# Fitting a nanobody to an acyl carrier protein

A leucine sits in a loop just after the N terminus of an acyl carrier protein from Actinomycetes, and the nanobody in this study began with residues from two of its loops gathered around it. Nearby lie helices bearing a mixture of greasy and acidic side chains, along with the target's C-terminal tail.

The target sequence, possibly one domain of a larger protein: MSKLMTIDELRGILVSCAGGEEIAELHGDIADTSLTALGYDSLALMETAARLKVDHGVVIPDEQIIEVSTLGELLSLVNDRITV

The starting nanobody: QVQLVESGGGLVQAGGSLRLSCAASGNLKYVYAVGWYRQTPGSQRELVATIRLVAKKFAGNTNYVDSVKGRFTISGDNAKNTVYLQMSSLKPEDTAVYYCNLRRENIDTGDLNDYWGQGTQVTVSS

The two are predicted to dock like this:
């Protein structure tokens, strides 16, 4: 049975695509954390979208992925494309 | 914890219309979908309509059971944390208790958790 992607799985993909380190210590809800505050710009998000398509079969149009601003919003887009 | 309060049910003649409301409160983070189910005595709850939330907005996909397509419309008002079911061309077969359902995502496990309201009776007389 398929499960939705977790926030930690998405963070792992972002780190892999951006070539960065694991996320620094966060205060409050990690899902509300700004993607730009985590160091991810639009190029990194588009590369993450490409990885999601190739490795996970998840297709998110570029125009949707560049409009999200938080990790939780990105997770919501990914999970809208996963059949459960 | 999530609280769901349904309203708008009642008695209506066949061919008439009703609008159900489901007001949500409590911890509303990571809502995946909200929907309406209905149940008659002796039967299991039947899906009526759902609406997905994408990035915290009711702009996601809607889904309807075939028997209500073209007659019922689900919609949401983000500012009021409320989901509506507009029911038109009502038939006696639509008589049931209607329940609001909210599915919250557990972002740490990928599981969905269901929350239910207490239900509102809709009775359609011929």
């Amino acid at each position: 049975m398929s499960k939705l992607m977790t926030i930690d799985e998405l963070r792992g993909i972002l780190v892999s695509c951006a070539g960065g380190e694991e996320i620094a210590e966060l205060h409050g809800d990690i899902a509300d954390t700004s993607l730009t505050a985590l160091g991810y710009d639009s190029l990194a998000l588009m590369e993450t979208a490409a990885r999601l398509k190739v490795d996970h079969g998840v297709v998110i149009p570029d125009e949707q992925i560049i409009e999200v601003s938080t990790l939780g919003e990105l997770l919501s887009l990914v999970n809208d494309r996963i059949t459960v | 914890q999530v609280q769901l309060v349904e309203s708008g049910g009642g008695l209506v003649q066949a061919g008439g219309s009703l609008r159900l409301s489901c007001a949500a409160s409590g911890n509303l983070k990571y809502v995946y979908a909200v929907g309406w189910y209905r149940q008659t005595p002796g039967s299991q709850r039947e899906l009526v309509a759902t609406i997905r939330l994408v990035a915290k907005k009711f702009a996601g996909n809607t889904n309807y059971v075939d028997s209500v397509k073209g007659r019922f419309t689900i919609s949401g008002d983000n500012a009021k944390n409320t989901v509506y079911l507009q029911m038109s061309s009502l038939k006696p077969e639509d008589t049931a208790v209607y329940y609001c359902n909210l599915r919250r995502e557990n972002i740490d496990t990928g599981d969905l958790n269901d929350y239910w309201g207490q239900g509102t009776q809709v009775t359609v007389s011929s």

All structures and effects on binding described here were computed, and none was observed in an experiment. Residues are numbered sequentially along each chain, without an antibody numbering scheme.

In the starting model, the leucine, target L4, lay against binder Y32, E105 and L112 and shared a backbone hydrogen bond with G110. Binder I107 met target I7 and L75, while binder K29 and R52 formed salt bridges with target aspartates. A script chose the changes, applying each variant to the best design so far.

## 1. L112→M

Predicted affinity decreased with L112→M. This CDR3 leucine had rested against target L4, and with methionine there the complex could no longer be modelled with confidence. Both side chains are hydrophobic, so the branched, less flexible shape of leucine may have mattered. L112 stayed.

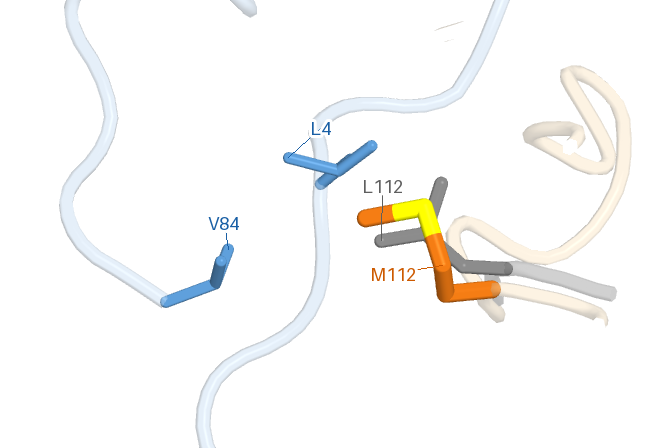
L112→M near target L4 and V84, with the old side chain in gray, the new one in orange and target residues in blue. Only one of the repeated predictions is pictured each time, with dashes for its possible hydrogen bonds; the text follows the consensus of the predictions, so the two can differ.

## 2. R52→G

R52→G, in CDR2, increased predicted affinity. The arginine's salt bridge with target D80 gave way to a glancing contact, and the nanobody shifted. Binder Y32 gained packing against target S76, N79 and D80, although binder V54, A55 and E105 each gave up an interaction. The new seating probably outweighed the lost charge pair, and this became the best design so far.

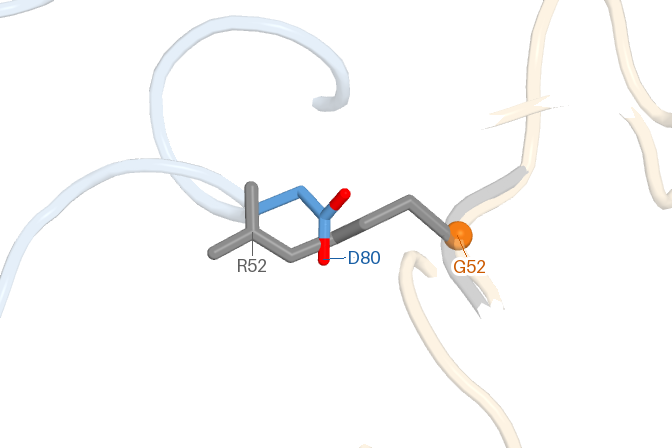
R52→G beside target D80, with the old binder laid onto the new pose.

## 3. E105→Y

With E105→Y, predicted affinity fell sharply. The CDR3 glutamate had lain against target L75 and hydrogen-bonded to S76 and N79. The tyrosine variant had no reliable pose, perhaps because a rigid ring was too bulky for the space beside that helix. It was dropped.

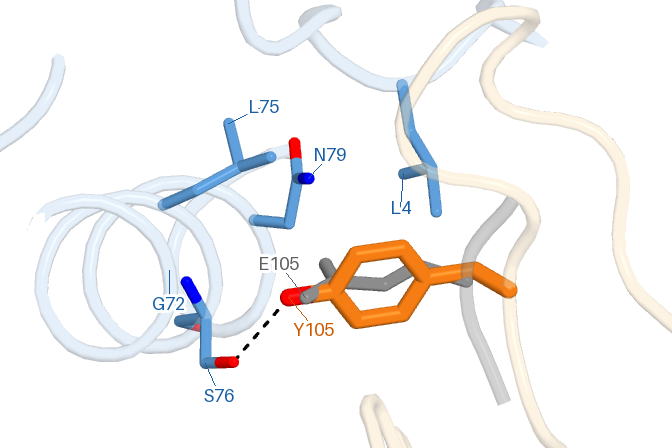
E105→Y among target L4, G72, L75, S76 and N79.

## 4. I107→N

I107→N brought a large decrease in predicted affinity and was discarded. The CDR3 isoleucine had covered target I7 and L75 while its backbone bonded to that of I7. No convincing complex emerged with asparagine, whose polar amide is likely a poor partner for this greasy patch.

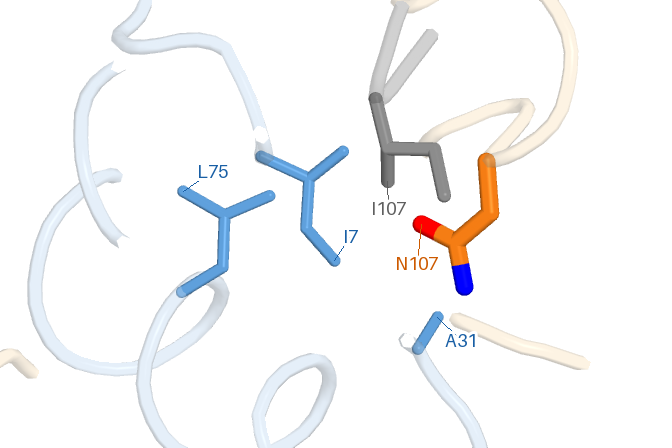
I107→N near target I7, A31 and L75, with the variant laid onto the earlier pose.

## 5. A55→S + D108→S + G110→S

Predicted affinity dropped steeply for A55→S + D108→S + G110→S. Binder A55 and D108 had only grazed the target, whereas G110 made a backbone hydrogen bond with target L4. That makes the glycine a suspect, but the pose was uncertain and the changes came together. None was kept.

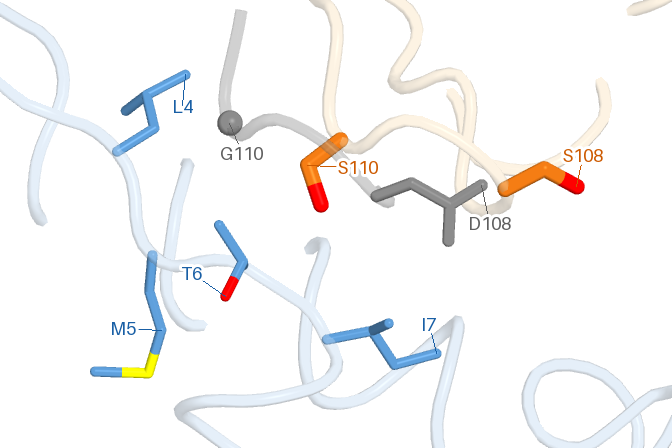
G110→S and D108→S alongside target L4, M5, T6 and I7.

## 6. Y32→D

Y32→D greatly decreased predicted affinity. The CDR1 tyrosine had spread across target L4, S76, N79 and D80, and the variant could not be placed reliably. Aspartate removes the broad ring and would put a negative charge near target D80, either of which could have hurt. The tyrosine remained.

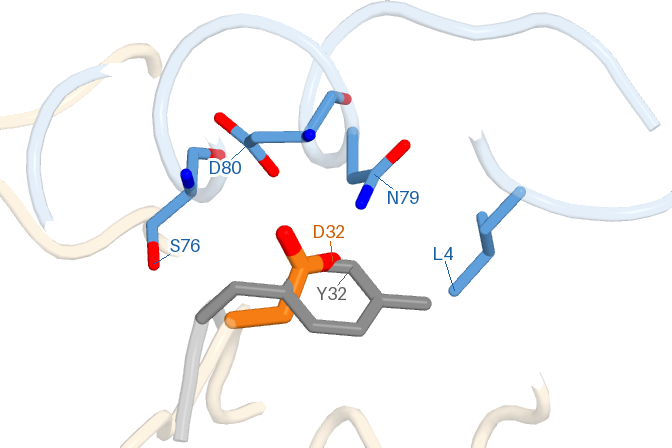
Y32→D near target L4, S76, N79 and D80, with the variant laid onto the earlier pose.

## 7. A55→G + E105→V + D111→E

The combination A55→G + E105→V + D111→E lowered predicted affinity by a wide margin and was set aside. Binder A55 had contributed little contact, E105 had hydrogen-bonded to target S76 and N79, and D111 had formed a salt bridge with target K3. Valine cannot make those side-chain bonds and glutamate moves the charge outward, but without a dependable pose no single change could be blamed.

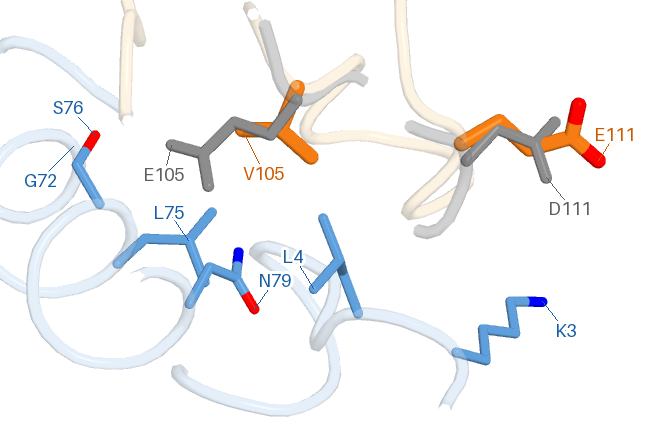
E105→V and D111→E near target K3, L4, L75, S76 and N79.

## 8. G52→I

A large loss of predicted affinity followed G52→I. The glycine had just brushed target D80, and isoleucine left the binding mode unresolved. A stiff, branched hydrocarbon may fit badly here, with nothing to offer a nearby carboxylate. G52 was retained.

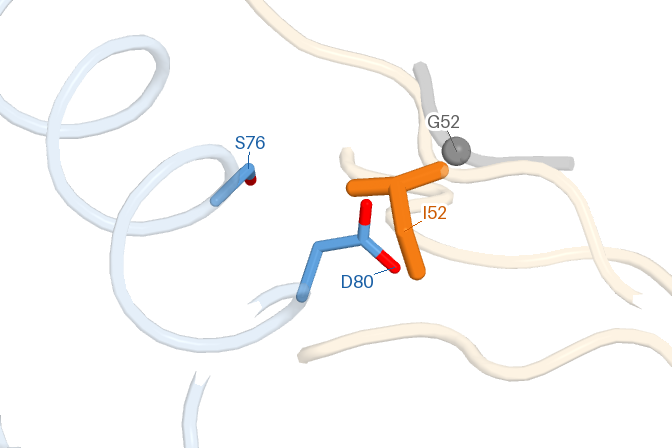
G52→I beside target S76 and D80, with the variant laid onto the earlier pose.

## 9. V54→T + A55→T + G110→F

V54→T + A55→T + G110→F sent predicted affinity far down. Binder V54 had nestled against target Q64 and L77, with A55 at the fringe and G110 bonded to the backbone of target L4. Added polarity at 54 or bulk at 110 might explain why no firm pose was found, though the effects could not be separated. The set was rejected.

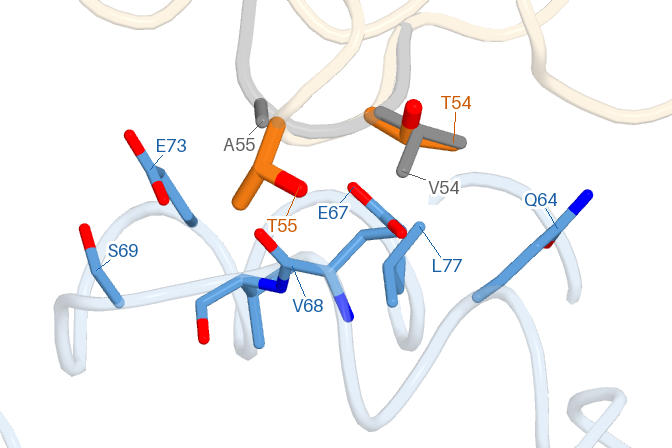
A55→T and V54→T near target Q64, E67, V68, E73 and L77, with the variant laid onto the earlier pose.

## 10. G110→A

Predicted affinity decreased heavily with G110→A. The glycine had held a backbone hydrogen bond to target L4, and one added methyl group was enough to make the whole pose doubtful. The loop may need either a very close approach or backbone angles that glycine adopts most easily. G110 stayed.

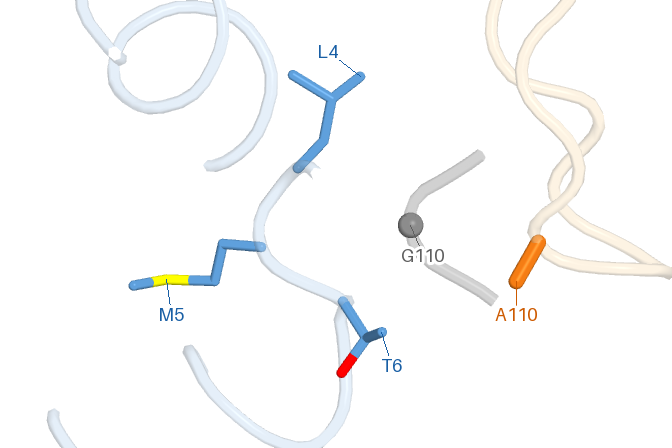
G110→A against target L4, M5 and T6, with the variant laid onto the earlier pose.

## 11. D108→Y

D108→Y raised predicted affinity. The CDR3 aspartate had only skimmed target T6 and I7, but tyrosine settled against I7, plausibly covering more of its hydrophobic surface. Binder Y32 also traded target S76 and D80 for packing on V84 and a hydrogen bond to the I82 backbone. Binder V54 regained target D80, and K29 lost its salt bridge with target D32. This was the new best design so far.

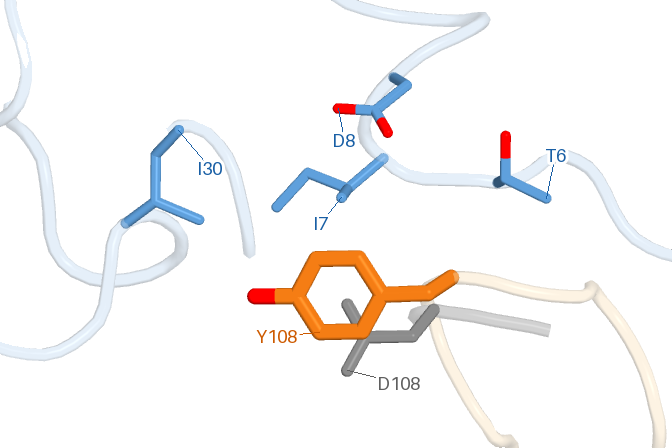
D108→Y beside target T6, I7, D8 and I30.

## 12. Y32→P

Y32→P decreased predicted affinity. Tyrosine had touched target L4, N79 and V84 and bonded to the I82 backbone, while proline reached only N79 and D80. The nanobody shifted, and binder K29 and Y30 picked up contacts with target D32. These apparently did not make up for the lost ring and hydroxyl, and Y32 was kept.

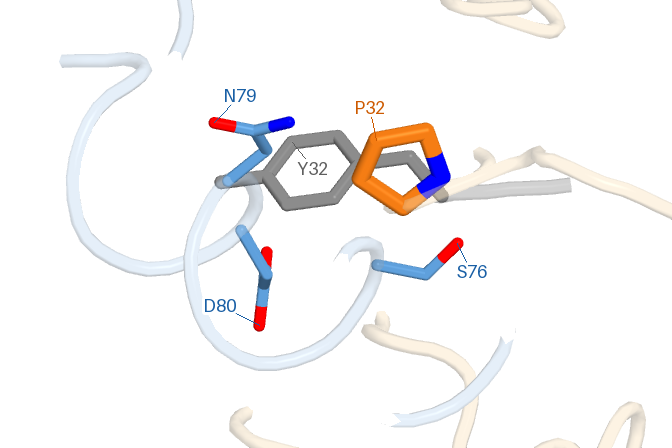
Y32→P near target S76, N79 and D80, with the old binder laid onto the new pose.

## 13. L53→Y

Predicted affinity was much lower with L53→Y, which was not carried forward. Both versions of this CDR2 residue made only faint contact with target S76, so the local interaction explains little. Elsewhere, despite some new contacts, binder Y32 lost target I82 and V84, and V54 lost target D80. The cost may have been indirect, through a looser hold on the target's tail.

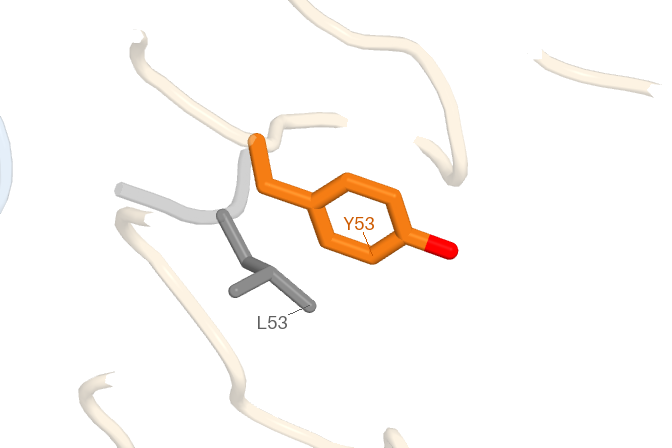
L53→Y, with no target residue close enough to be drawn.

## 14. R103→M + G110→N + D111→Y

R103→M + G110→N + D111→Y caused a steep decrease in predicted affinity. In the best design so far, these CDR3 residues made only light contact: R103 with target V84, G110 with K3, L4 and T6, and D111 with K3. The variant gave no trustworthy pose and was abandoned. Losing G110 might have been enough, given variant 10, but two charges were removed as well.

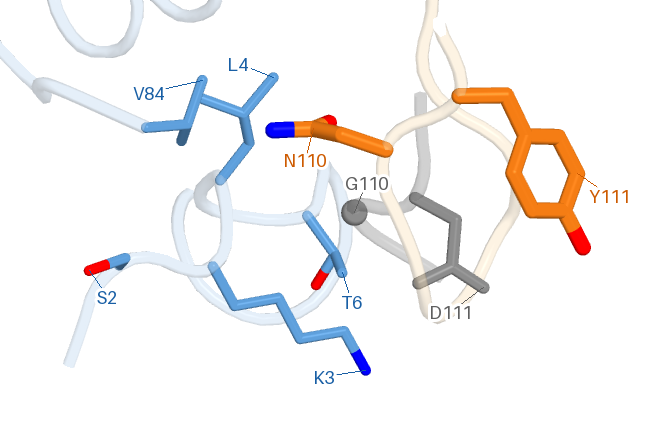
G110→N and D111→Y near target K3, L4, T6 and V84, with the variant laid onto the earlier pose.

## 15. E105→V

On its own, E105→V increased predicted affinity. Glutamate had touched target L4 and hydrogen-bonded to N79, and valine kept only the L4 contact. A compact hydrophobic group may suit that leucine better than a partly buried charge. The same change had been part of variant 7, with other companions and before Y108 arrived, so context evidently mattered. V105 joined the best design so far.

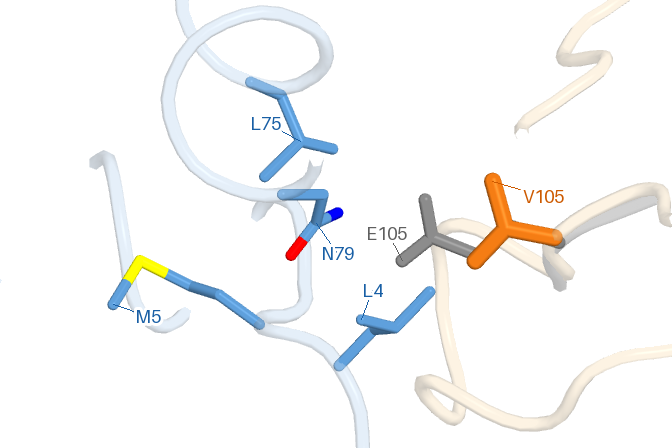
E105→V among target L4, M5, L75 and N79.

## 16. G52→R + L53→N + N113→D

Predicted affinity rose with G52→R + L53→N + N113→D, and all three were carried forward. Where glycine had grazed target D80, arginine now hydrogen-bonded to the backbones of D80 and I82, a different role from its original salt bridge. Position 53 moved its slight contact from target S76 to D80, and 113 had no lasting contact in either form.

Binder Y32 added a bond to the target V84 backbone, K29 regained target D32 and Y30 moved from target A31 to G72, while Y32 left target N79 and V54 left target L77. Arginine suits the exposed carbonyls at a helix end, but its share of the gain was not isolated.

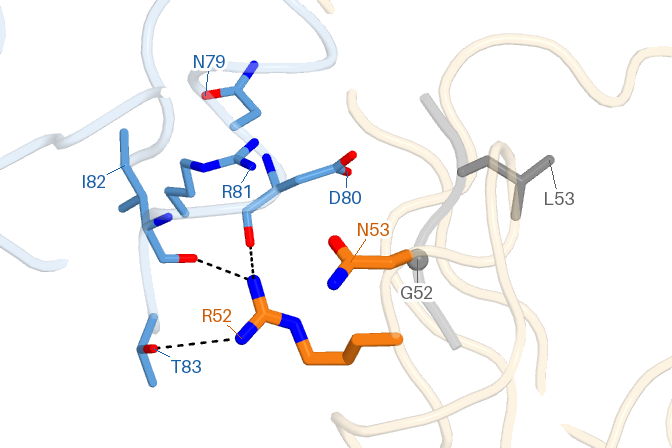
G52→R and L53→N beside target N79, D80, R81, I82 and T83.

## 17. R52→E + Y108→D + T109→Y

R52→E + Y108→D + T109→Y cut predicted affinity severely. Binder R52 had bonded to the target D80 and I82 backbones, Y108 had covered target I7 and bonded to D29, and the T109 backbone had bonded to target K3. The new acids would each face an aspartate, and repulsion may be part of why no credible pose appeared. The changes were dropped together.

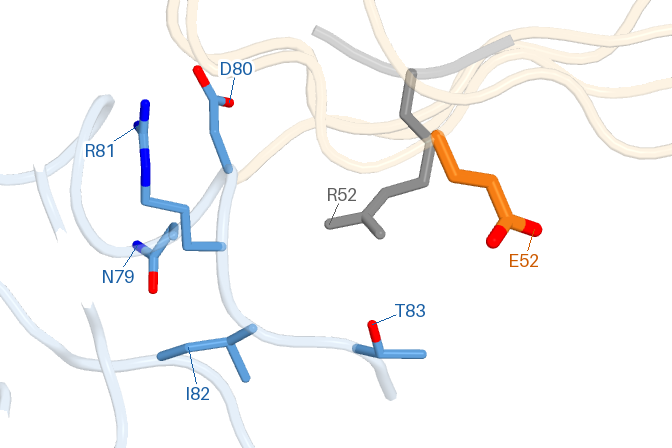
R52→E near target N79 through T83, with the variant laid onto the earlier pose.

## 18. Y32→L + R52→G + Y108→N

For Y32→L + R52→G + Y108→N, the decrease in predicted affinity was large. These changes removed the binder side chains that bonded to the target backbone at D80, I82 and V84, along with the ring over target I7. The pose became unreliable and the variant was discarded. R52→G had helped in variant 2, but its effect in this setting could not be told apart from the others.

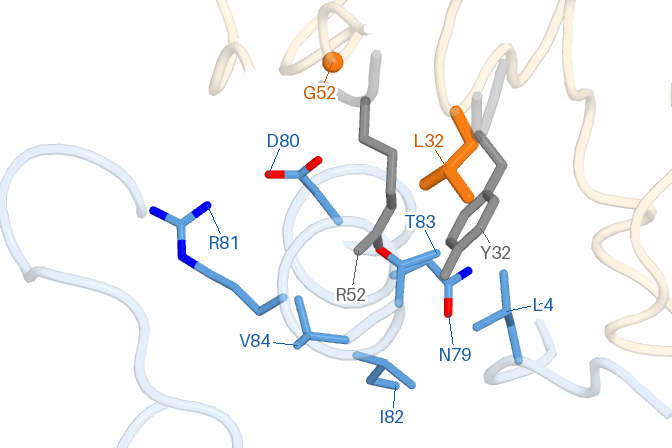
Y32→L and R52→G near target L4, D80, I82 and V84.

## 19. I107→H

I107→H decreased predicted affinity substantially and was not kept. Histidine preserved the backbone bond to target I7 and the packing against I7 and L75, and binder Y30 even gained target A31. The contacts do not explain the loss, though a polar ring may match this patch less well than isoleucine.

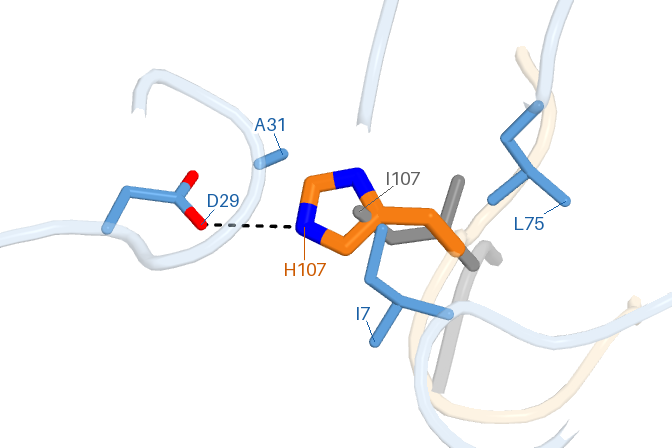
I107→H among target I7, D29, A31 and L75.

## The resulting design

The best design overall was variant 16, with a confidently modelled interface and much higher predicted affinity than the start. It carried L53→N + E105→V + D108→Y + N113→D, with position 52 back at its original arginine.

Its sequence: QVQLVESGGGLVQAGGSLRLSCAASGNLKYVYAVGWYRQTPGSQRELVATIRNVAKKFAGNTNYVDSVKGRFTISGDNAKNTVYLQMSSLKPEDTAVYYCNLRRVNIYTGDLDDYWGQGTQVTVSS

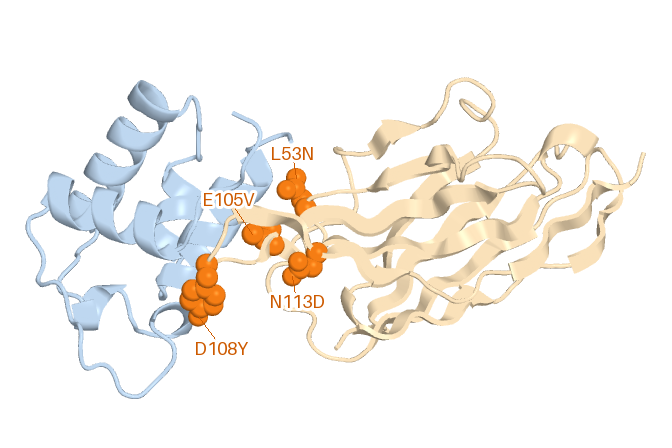
The final complex, with the target in pale blue, the binder in pale orange and side chains that differ from the start as orange spheres.

## What this target wants

The predictions favor hydrophobic cover for target L4, I7 and L75. Around L4, that meant binder Y32, a compact V105 and L112, where even methionine did worse. Binder I107 covered I7 and L75, with Y108 adding a ring against I7 and a hydrogen bond to target D29. Backbone bonds from binder I107, T109 and G110 tied CDR3 to the target's N-terminal stretch, and glycine was the preferred residue at 110.

At the target's C terminus, the models favor side chains that can donate hydrogen bonds to exposed backbone: binder Y32 to I82 and V84, and R52 to D80 and I82. Position 52 depended on its setting, since glycine did better in the starting design and arginine returned only alongside other changes. Binder K29 and Y30 completed the interface at target D32 and G72.

The predictions argue against giving up tyrosine at binder position 32, polar side chains at 107, any side chain at 110, isoleucine at 52 and tyrosine at 53 or 105. Acidic residues facing the target's aspartates also look unpromising, although most of that evidence came from changes made in combination.